# A nanobody on the helical face of a DUF86 protein

The starting design is a nanobody that sits against a helical, largely acidic surface of a bacterial DUF86 domain-containing protein. All structures and outcomes described here come from computation, and none has been measured.

Target sequence: MSESRIKIEKILQSIEDIEYILDTFNMKLTQAIEDKVVKPAIRMHLVKIAEQFAKLKEENAFKILENFSDQDLRGISAVRNYIAHDYDSVDDHIIEDTIRDDLPRIKHRAEELLKQQF

Starting nanobody: QVQLVESGGGLVQAGGSLTLSCVASGRSISDFTMGWFRQAPGKEREFVAAISRITGSTNYADSVKGRFTISRDDAKNTVYLQMNSLKPEETAVYYCAASKYYRAYPGARYYAYWGQGTQVTVSS

The predicted pose of the binder on its target:
């Protein structure tokens, strides 16, 4: 199994872990991103997703990366930077927008990519 | 929205083999990670094996590794469990299950759809 394939699988798994957390606690996303127990778990998975994409960039895996829109890749990187620098923020709409809008696109592209051999 | 029907259960002597089948209808199993669980009388339902959607990565309970093989045929909408070197303690009702998640989880809570079960009896 290629190193790039493993990273794509980890991205998919982390997205699904966020989905599982939301399903299990039966929380609306607006509640979950502010909840003392759930918020850190969601943020950890977002950082893990962003770090897999960063590793793909470090490896120059550009054929893999071009399967994702530049806007989505910049969005996930921005979310990681937001989390790293502003743990005390009271306005987490960027977290919400990423999970609501960007992650479904990223998930779909990761699933389509995994159907291929690479 | 997916219905699962197991078959292939029955009576077998210890050391024997059986193949279980699970046929899905309503939706394609290509959308699902598929699993097998079992439940002996008076015991909790336990994980046996699972096979992920997309890549076909597998996960097995330690007690069955090397003896059981899970496989899927998405074209026939069917998942299989090949059971070799069967032991009397493996007597149970075997259930097919489907999960929307990619990871082949060993926990029943991850599986939303379940079959009715097929009885496997292993005689000494």
């Amino acid at each position: 199994m290629s190193e790039s394939r493993i990273k794509i699988e980890k991205i998919l798994q982390s997205i699904e872990d966020i989905e599982y957390i939301l399903d299990t606690f039966n929380m609306k996303l607006t509640q979950a991103i502010e909840d003392k127990v759930v918020k850190p778990a969601i943020r950890m998975h977002l950082v893990k997703i962003a770090e897999q994409f960063a590793k793909l960039k470090e490896e120059n895996a550009f054929k893999i990366l071009e399967n994702f829109s530049d806007q989505d890749l910049r969005g996930i990187s921005a979310v990681r930077n937001y989390i790293a620098h502003d743990y005390d923020s009271v306005d987490d709409h960027i977290i919400e927008d990423t999970i609501r809008d960007d992650l479904p696109r990223i998930k779909h592209r990761a699933e389509e990519l995994l159907k291929q051999q690479f | 929205q997916v219905q699962l029907v197991e078959s292939g259960g029955g009576l077998v002597q210890a050391g024997g083999s059986l193949t279980l089948s699970c046929v899905a209808s309503g939706r394609s199993i290509s959308d699902f990670t598929m699993g097998w669980f079992r439940q002996a009388p008076g015991k909790e339902r336990e994980f046996v094996a699972a096979i992920s959607r997309i890549t076909g990565s597998t996960n097995y309970a330690d007690s069955v590794k090397g003896r059981f093989t899970i496989s899927r045929d998405d074209a026939k909408n069917t998942v299989y469990l090949q059971m070799n070197s069967l032991k009397p303690e493996e007597t149970a009702v075997y259930y097919c299950a489907a999960s929307k998640y990619y990871r082949a989880y060993p926990g029943a809570r991850y599986y939303a759809y379940w079959g009715q079960g097929t009885q496997v009896t292993v005689s000494s």

Residues are numbered sequentially along each chain, without an antibody numbering scheme.

The binder's CDR3 loop makes most of the contacts. Its Tyr101 lies against target Glu16 and Tyr20 and hydrogen-bonds to Asp23, with which binder Lys100 forms a salt bridge. Binder Tyr102 reaches target Glu9, Leu12 and Glu16, while Arg103 meets target Gln13 and Tyr105 meets target Asp17. Binder Arg109 and Tyr110 both touch target Tyr20. From CDR2, Arg53 pairs with target Glu16 and Glu111 but sits near the like-charged Lys107, and Ile54 rests on target Glu111, Leu114 and Lys115.

Each mutant carries one change to the parent sequence, meaning the best design up to that point.

## CDR3 opposite target Gln13 to Tyr20

Predicted binding by the Y110A mutant far surpasses that of the parent sequence. Binder Tyr110 packs against target Tyr20, whereas alanine only grazes it, and the hydrogen bonds from binder Arg103 to target Gln13 and from binder Arg109 to target Tyr20 disappear. Lost contacts do not explain a gain, but the bulky ring may have kept the loop from settling. Y110A is carried forward.

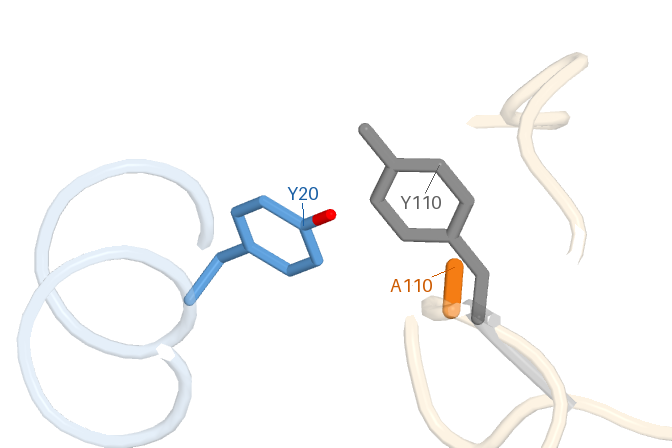
Y110A beside target Tyr20, with the old side chain in gray, the new one in orange and target residues in blue. Only one of the repeated predictions is pictured each time, with dashes for its possible hydrogen bonds; the text counts only contacts that most of the models share.

Carrying R103S, the binder is expected to attach more firmly. In the parent sequence, Arg103 now lies against target Gln13 and forms a salt bridge with Asp17. Serine instead hydrogen-bonds to target Glu16 through both backbone and hydroxyl, and binder Arg53 leaves that glutamate. Binder Thr55 gains packing on target Arg5, Tyr102 trades target Gln13 for Leu114, and Tyr105 bonds to the backbone of target Asp17. A short hydrogen-bond donor seems to let the loop seat better, and R103S is kept.

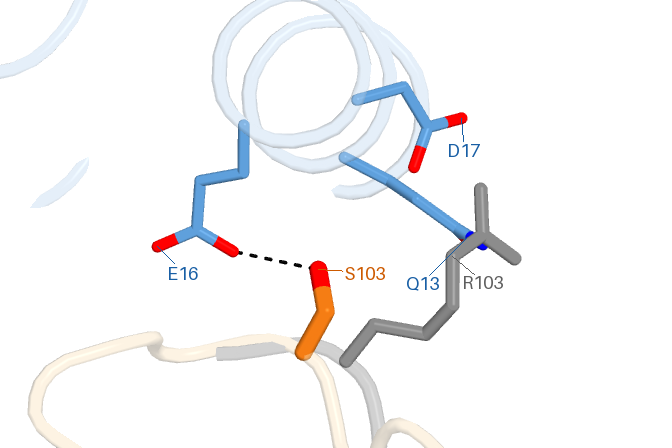
R103S with target Gln13, Glu16 and Asp17.

Relative to the parent sequence, Y105R makes a poorer binder in the prediction. Binder Tyr105 packs against target Glu16 and hydrogen-bonds to the Asp17 side chain and the backbone of both residues. Arginine offers just a salt bridge to Asp17, and binder Ser103 loses its bonds to Glu16. Charge pairing apparently cannot replace the tyrosine's fit, so Tyr105 stays.

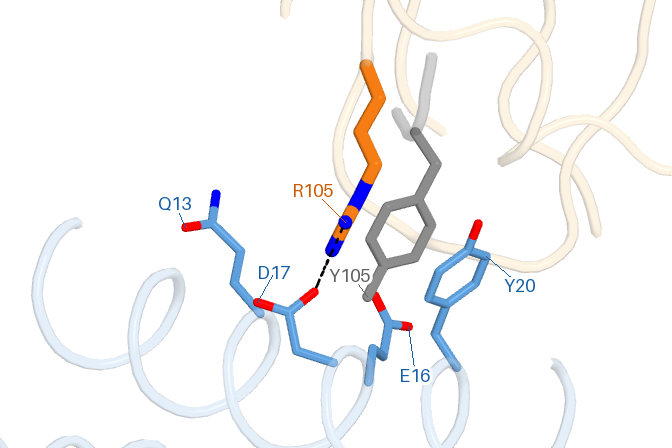
Y105R with target Gln13, Glu16, Asp17 and Tyr20.

## CDR3 across the face, from target Glu9 to Asp23

With Y102T, the direction of predicted binding is downward. Binder Tyr102 hydrogen-bonds to target Glu9 and packs against Glu9, Leu12 and Leu114. Threonine keeps the Leu12 contact and the backbone bond to target Glu16, but appears too short to reach the rest. Binder Thr55 also leaves target Arg5, and the change is dropped.

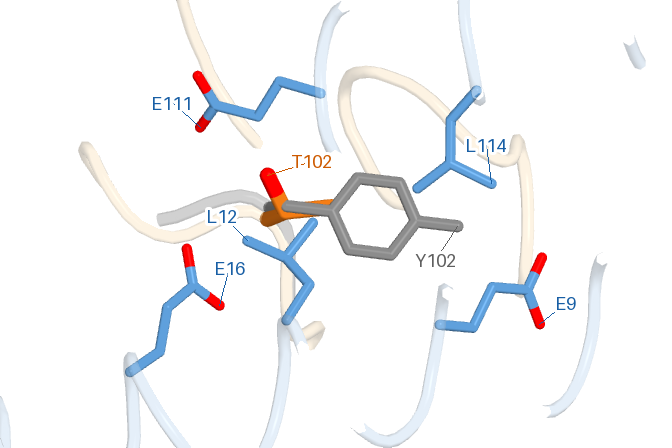
Y102T with target Glu9, Leu12, Glu16, Glu111 and Leu114.

Modelled binding by the A110L mutant trails far behind that of the parent sequence. Leucine restores real packing against target Tyr20, but binder Ser103 shifts from target Glu16 to Gln13, and binder Tyr105 loses its bond to the Asp17 backbone. Since tyrosine and leucine both fare worse than alanine, bulk here probably displaces the loop. Ala110 is retained.

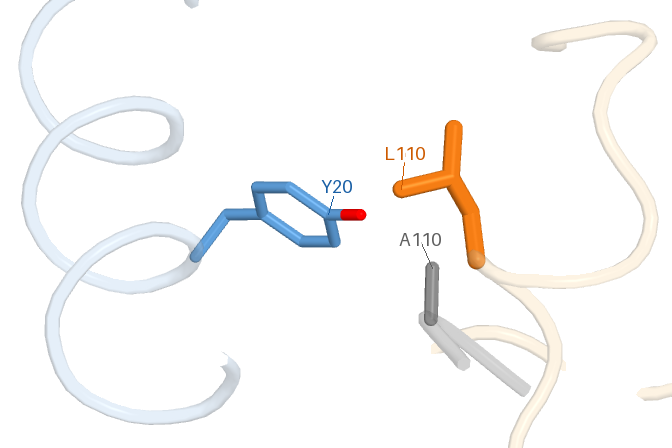
A110L beside target Tyr20.

Carrying Y101G, the binder is predicted to attach much less firmly. Glycine removes the ring that lies against target Glu16 and Tyr20, along with the hydroxyl that bonds to Asp23. The mutant has no reliable bound position, so its contacts cannot be read. This suggests that Tyr101 anchors the loop, and it stays.

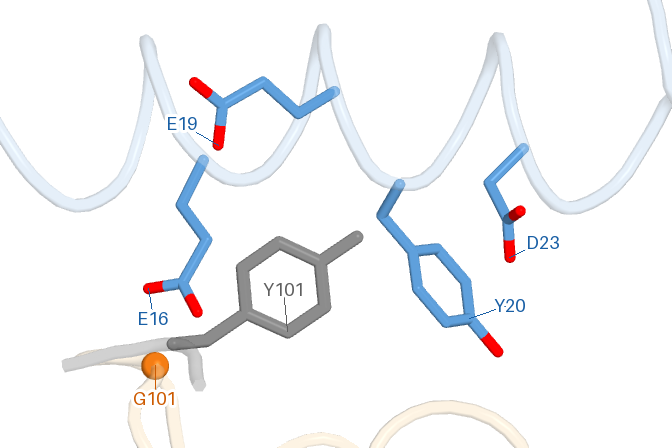
Y101G with target Glu16, Glu19, Tyr20 and Asp23.

Relative to the parent sequence, S103D gives a far poorer predicted binder. Where serine hydrogen-bonds to target Glu16, aspartate only brushes Gln13 and Glu16, and binder Tyr105 loses its bonds to target Asp17. A carboxylate normally cannot donate a hydrogen bond and is likely repelled by these acidic neighbours. The change is discarded.

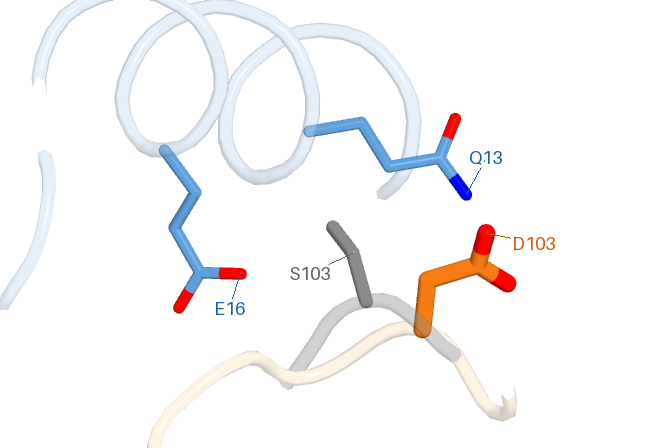
S103D with target Gln13 and Glu16.

For S103G, computed binding moves sharply downward. Glycine keeps the backbone bond to target Glu16 but has no hydroxyl to offer. Binder Tyr102 also stops packing against target Glu9, while Tyr105 gains a bond to target Gln13. Small size alone is evidently not enough: the hydroxyl probably matters, and glycine may also loosen the loop. Ser103 remains.

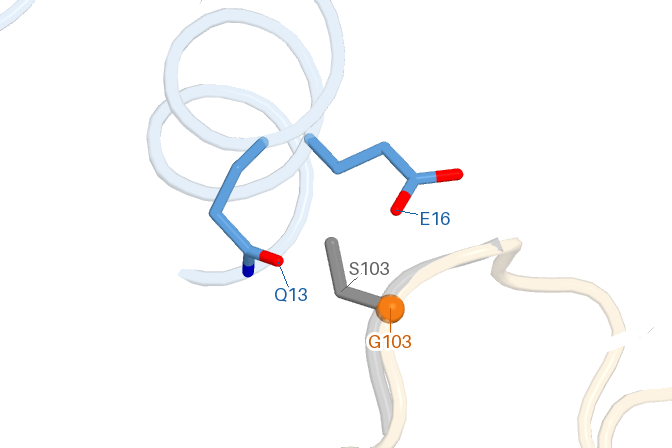
S103G with target Gln13 and Glu16.

Predicted binding by the Y101S mutant falls far short of the parent sequence. Serine has a hydroxyl, as tyrosine does, but the mutant cannot be placed on the target with confidence. Presumably the ring is needed both to cover target Glu16 and Tyr20 and to carry the hydroxyl out to Asp23. Tyr101 is kept.

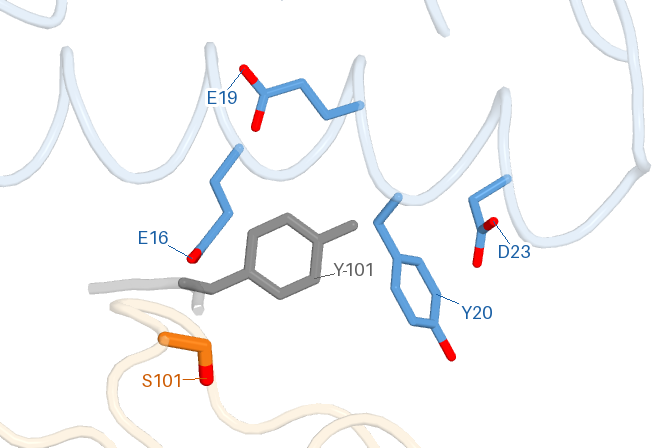
Y101S with target Glu16, Glu19, Tyr20 and Asp23.

Carrying Y102R, the binder is expected to hold the target far less firmly. Arginine might in principle pair with target Glu9, yet no dependable docking arrangement emerges. A flexible, charged side chain is probably a poor substitute for a ring lying against target Leu12 and Leu114. The parent sequence stands.

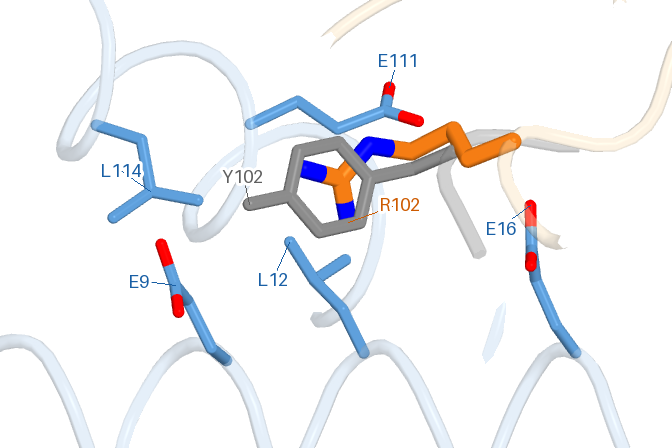
Y102R with target Glu9, Leu12, Glu16, Glu111 and Leu114.

Relative to the parent sequence, Y102G also makes a much poorer binder in the model. No side chain remains to meet target Glu9, Leu12 or Leu114, and the bound position becomes uncertain. Threonine, which still touches Leu12, costs less, consistent with a need for nonpolar packing here. Tyr102 stays.

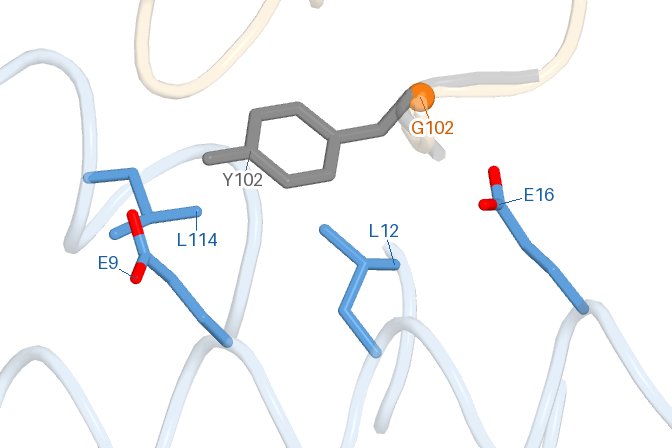
Y102G, laid onto the earlier design's pose, with target Glu9, Leu12, Glu16 and Leu114.

Y105N sends predicted binding downward. Asparagine can form hydrogen bonds, but it makes no lasting contact where tyrosine engages target Glu16 and Asp17, probably for lack of reach. Binder Ser103 loses its hold on Glu16 as well, and Thr55 leaves target Leu114. The change is not kept.

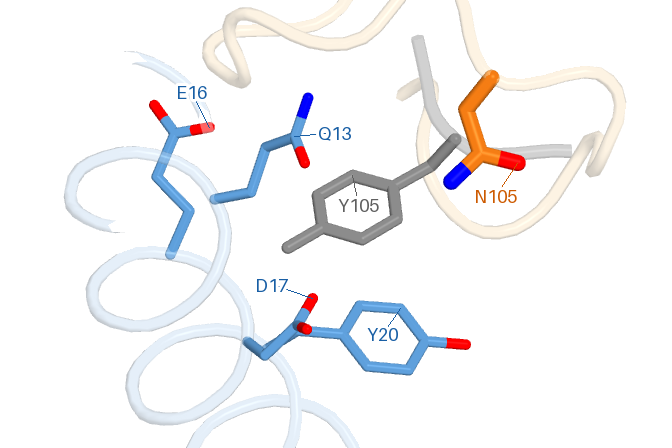
Y105N with target Gln13, Glu16, Asp17 and Tyr20.

Computed binding by the Y105W mutant lags far behind that of the parent sequence. Tryptophan merely skims target Tyr20 and reproduces none of the tyrosine's bonds to Glu16 and Asp17. As with arginine and asparagine here, binder Ser103 lets go of target Glu16 and binder Arg53 returns to it. The site seems to need tyrosine's particular shape and hydroxyl, which may also support Ser103, so Tyr105 remains.

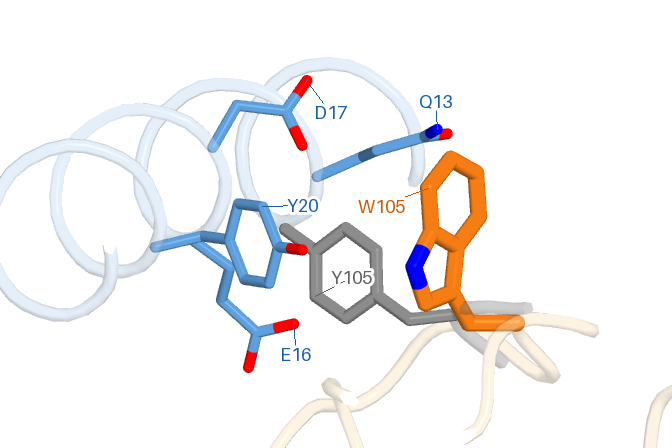
Y105W with target Gln13, Glu16, Asp17 and Tyr20.

Carrying Y101R, the binder is predicted to attach far less firmly. Arginine still packs against target Glu16 and replaces the hydrogen bond to Asp23 with a salt bridge, but the contact with target Tyr20 is gone. All three replacements for Tyr101 lack an aromatic ring, which points to ring-against-ring packing as an important part of its role. The change is dropped.

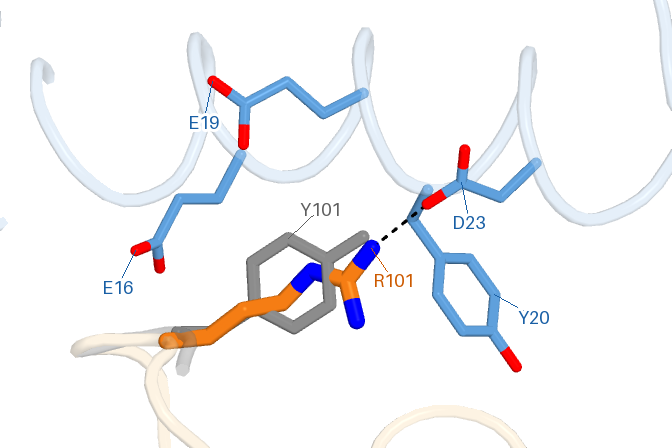
Y101R with target Glu16, Glu19, Tyr20 and Asp23.

## Along CDR3 and into CDR1

Relative to the parent sequence, A112D yields a better predicted binder. Neither alanine nor aspartate at binder position 112 keeps any contact with the target, so the contacts do not explain the gain. An indirect effect on the shape of CDR3 is possible. A112D joins the parent sequence.

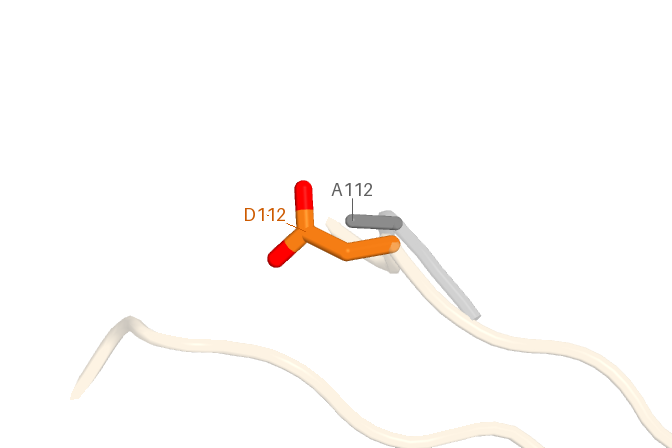
A112D, with no target residue close enough to be drawn.

With A108E, predicted binding shows no clear movement either way. Binder position 108 makes no sustained contact as alanine or glutamate, which probably explains why it tolerates the charge. The gain at position 112 therefore does not look like a general reward for acidity. Ala108 is left in place.

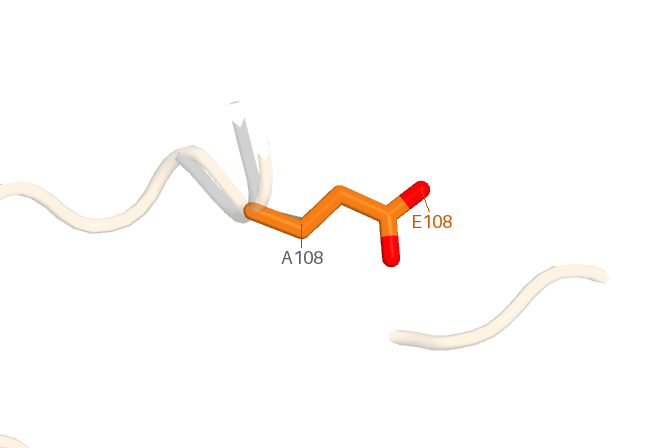
A108E, with no target residue near enough to show.

Modelled binding by the S103Y mutant trails that of the parent sequence. Tyrosine keeps the backbone bond to target Glu16 and packs against Gln13, but the side-chain bond to Glu16 is lost. Its hydroxyl presumably sits too far from the backbone to do the serine's job, so Ser103 stays.

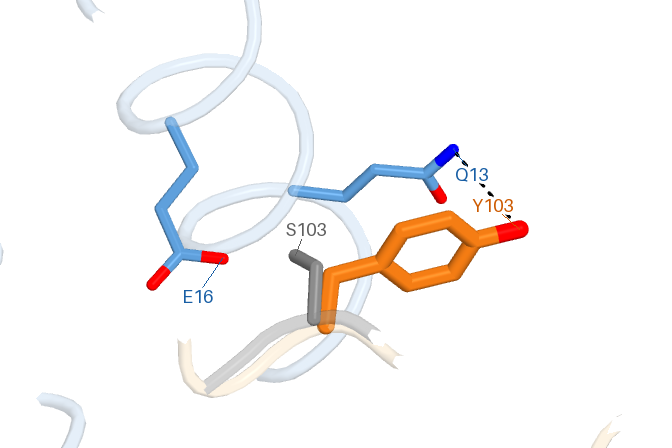
S103Y with target Gln13 and Glu16.

Carrying F32Y, the binder is expected to attach with about equal firmness. This CDR1 position has no persistent target contact with either ring, so the added hydroxyl apparently finds no partner there. Phe32 is retained.

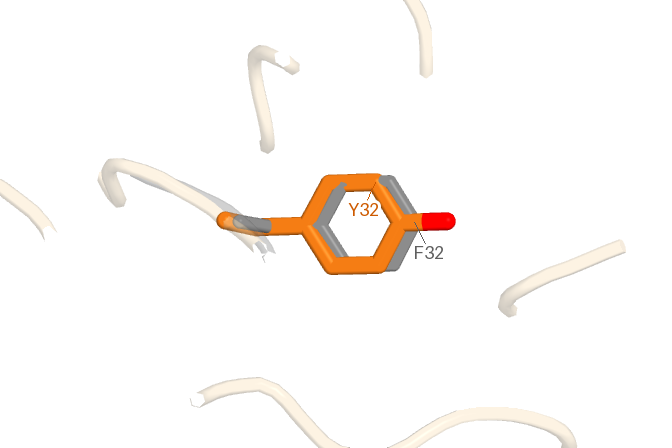
F32Y, with no target residue close enough to be drawn.

## The whole interface

The best design combines Y110A, R103S and A112D. It is predicted to bind far better than the starting nanobody, and its interface is modelled with confidence.

Final nanobody: QVQLVESGGGLVQAGGSLTLSCVASGRSISDFTMGWFRQAPGKEREFVAAISRITGSTNYADSVKGRFTISRDDAKNTVYLQMNSLKPEETAVYYCAASKYYSAYPGARAYDYWGQGTQVTVSS

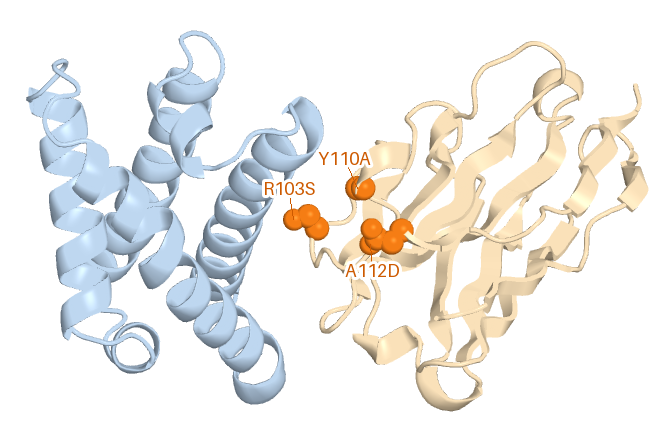
The final complex, with the target in pale blue, the binder in pale orange and the side chains that differ from the start as orange spheres.

The predictions favor three binder tyrosines along the target's helical face. Tyr101 covers target Glu16 and Tyr20 and bonds to Asp23, Tyr102 bonds to target Glu9 and spans Leu12 and Leu114, and Tyr105 grips target Glu16 and Asp17. Among them, position 103 does best with serine, a short hydrogen-bond donor to target Glu16. Position 110 does best with alanine, which in the final model packs against target Tyr20. Aspartate is favored at binder position 112, for reasons the contacts do not reveal.

CDR2 supplies further contacts, though no mutant tests them. Its Arg53 pairs with target Glu111, Ile54 and Thr55 pack around target Leu114, and Ser57 bonds to target Glu9.

The predictions argue against bulk at binder position 110, against a negative charge, a large side chain or glycine at 103, and against every replacement tried for the three tyrosines. Although this surface is acidic, arginine is disfavored at 101, 102, 103 and 105, even where it forms a salt bridge. What the target appears to reward is well-fitted rings and accurately placed hydroxyls.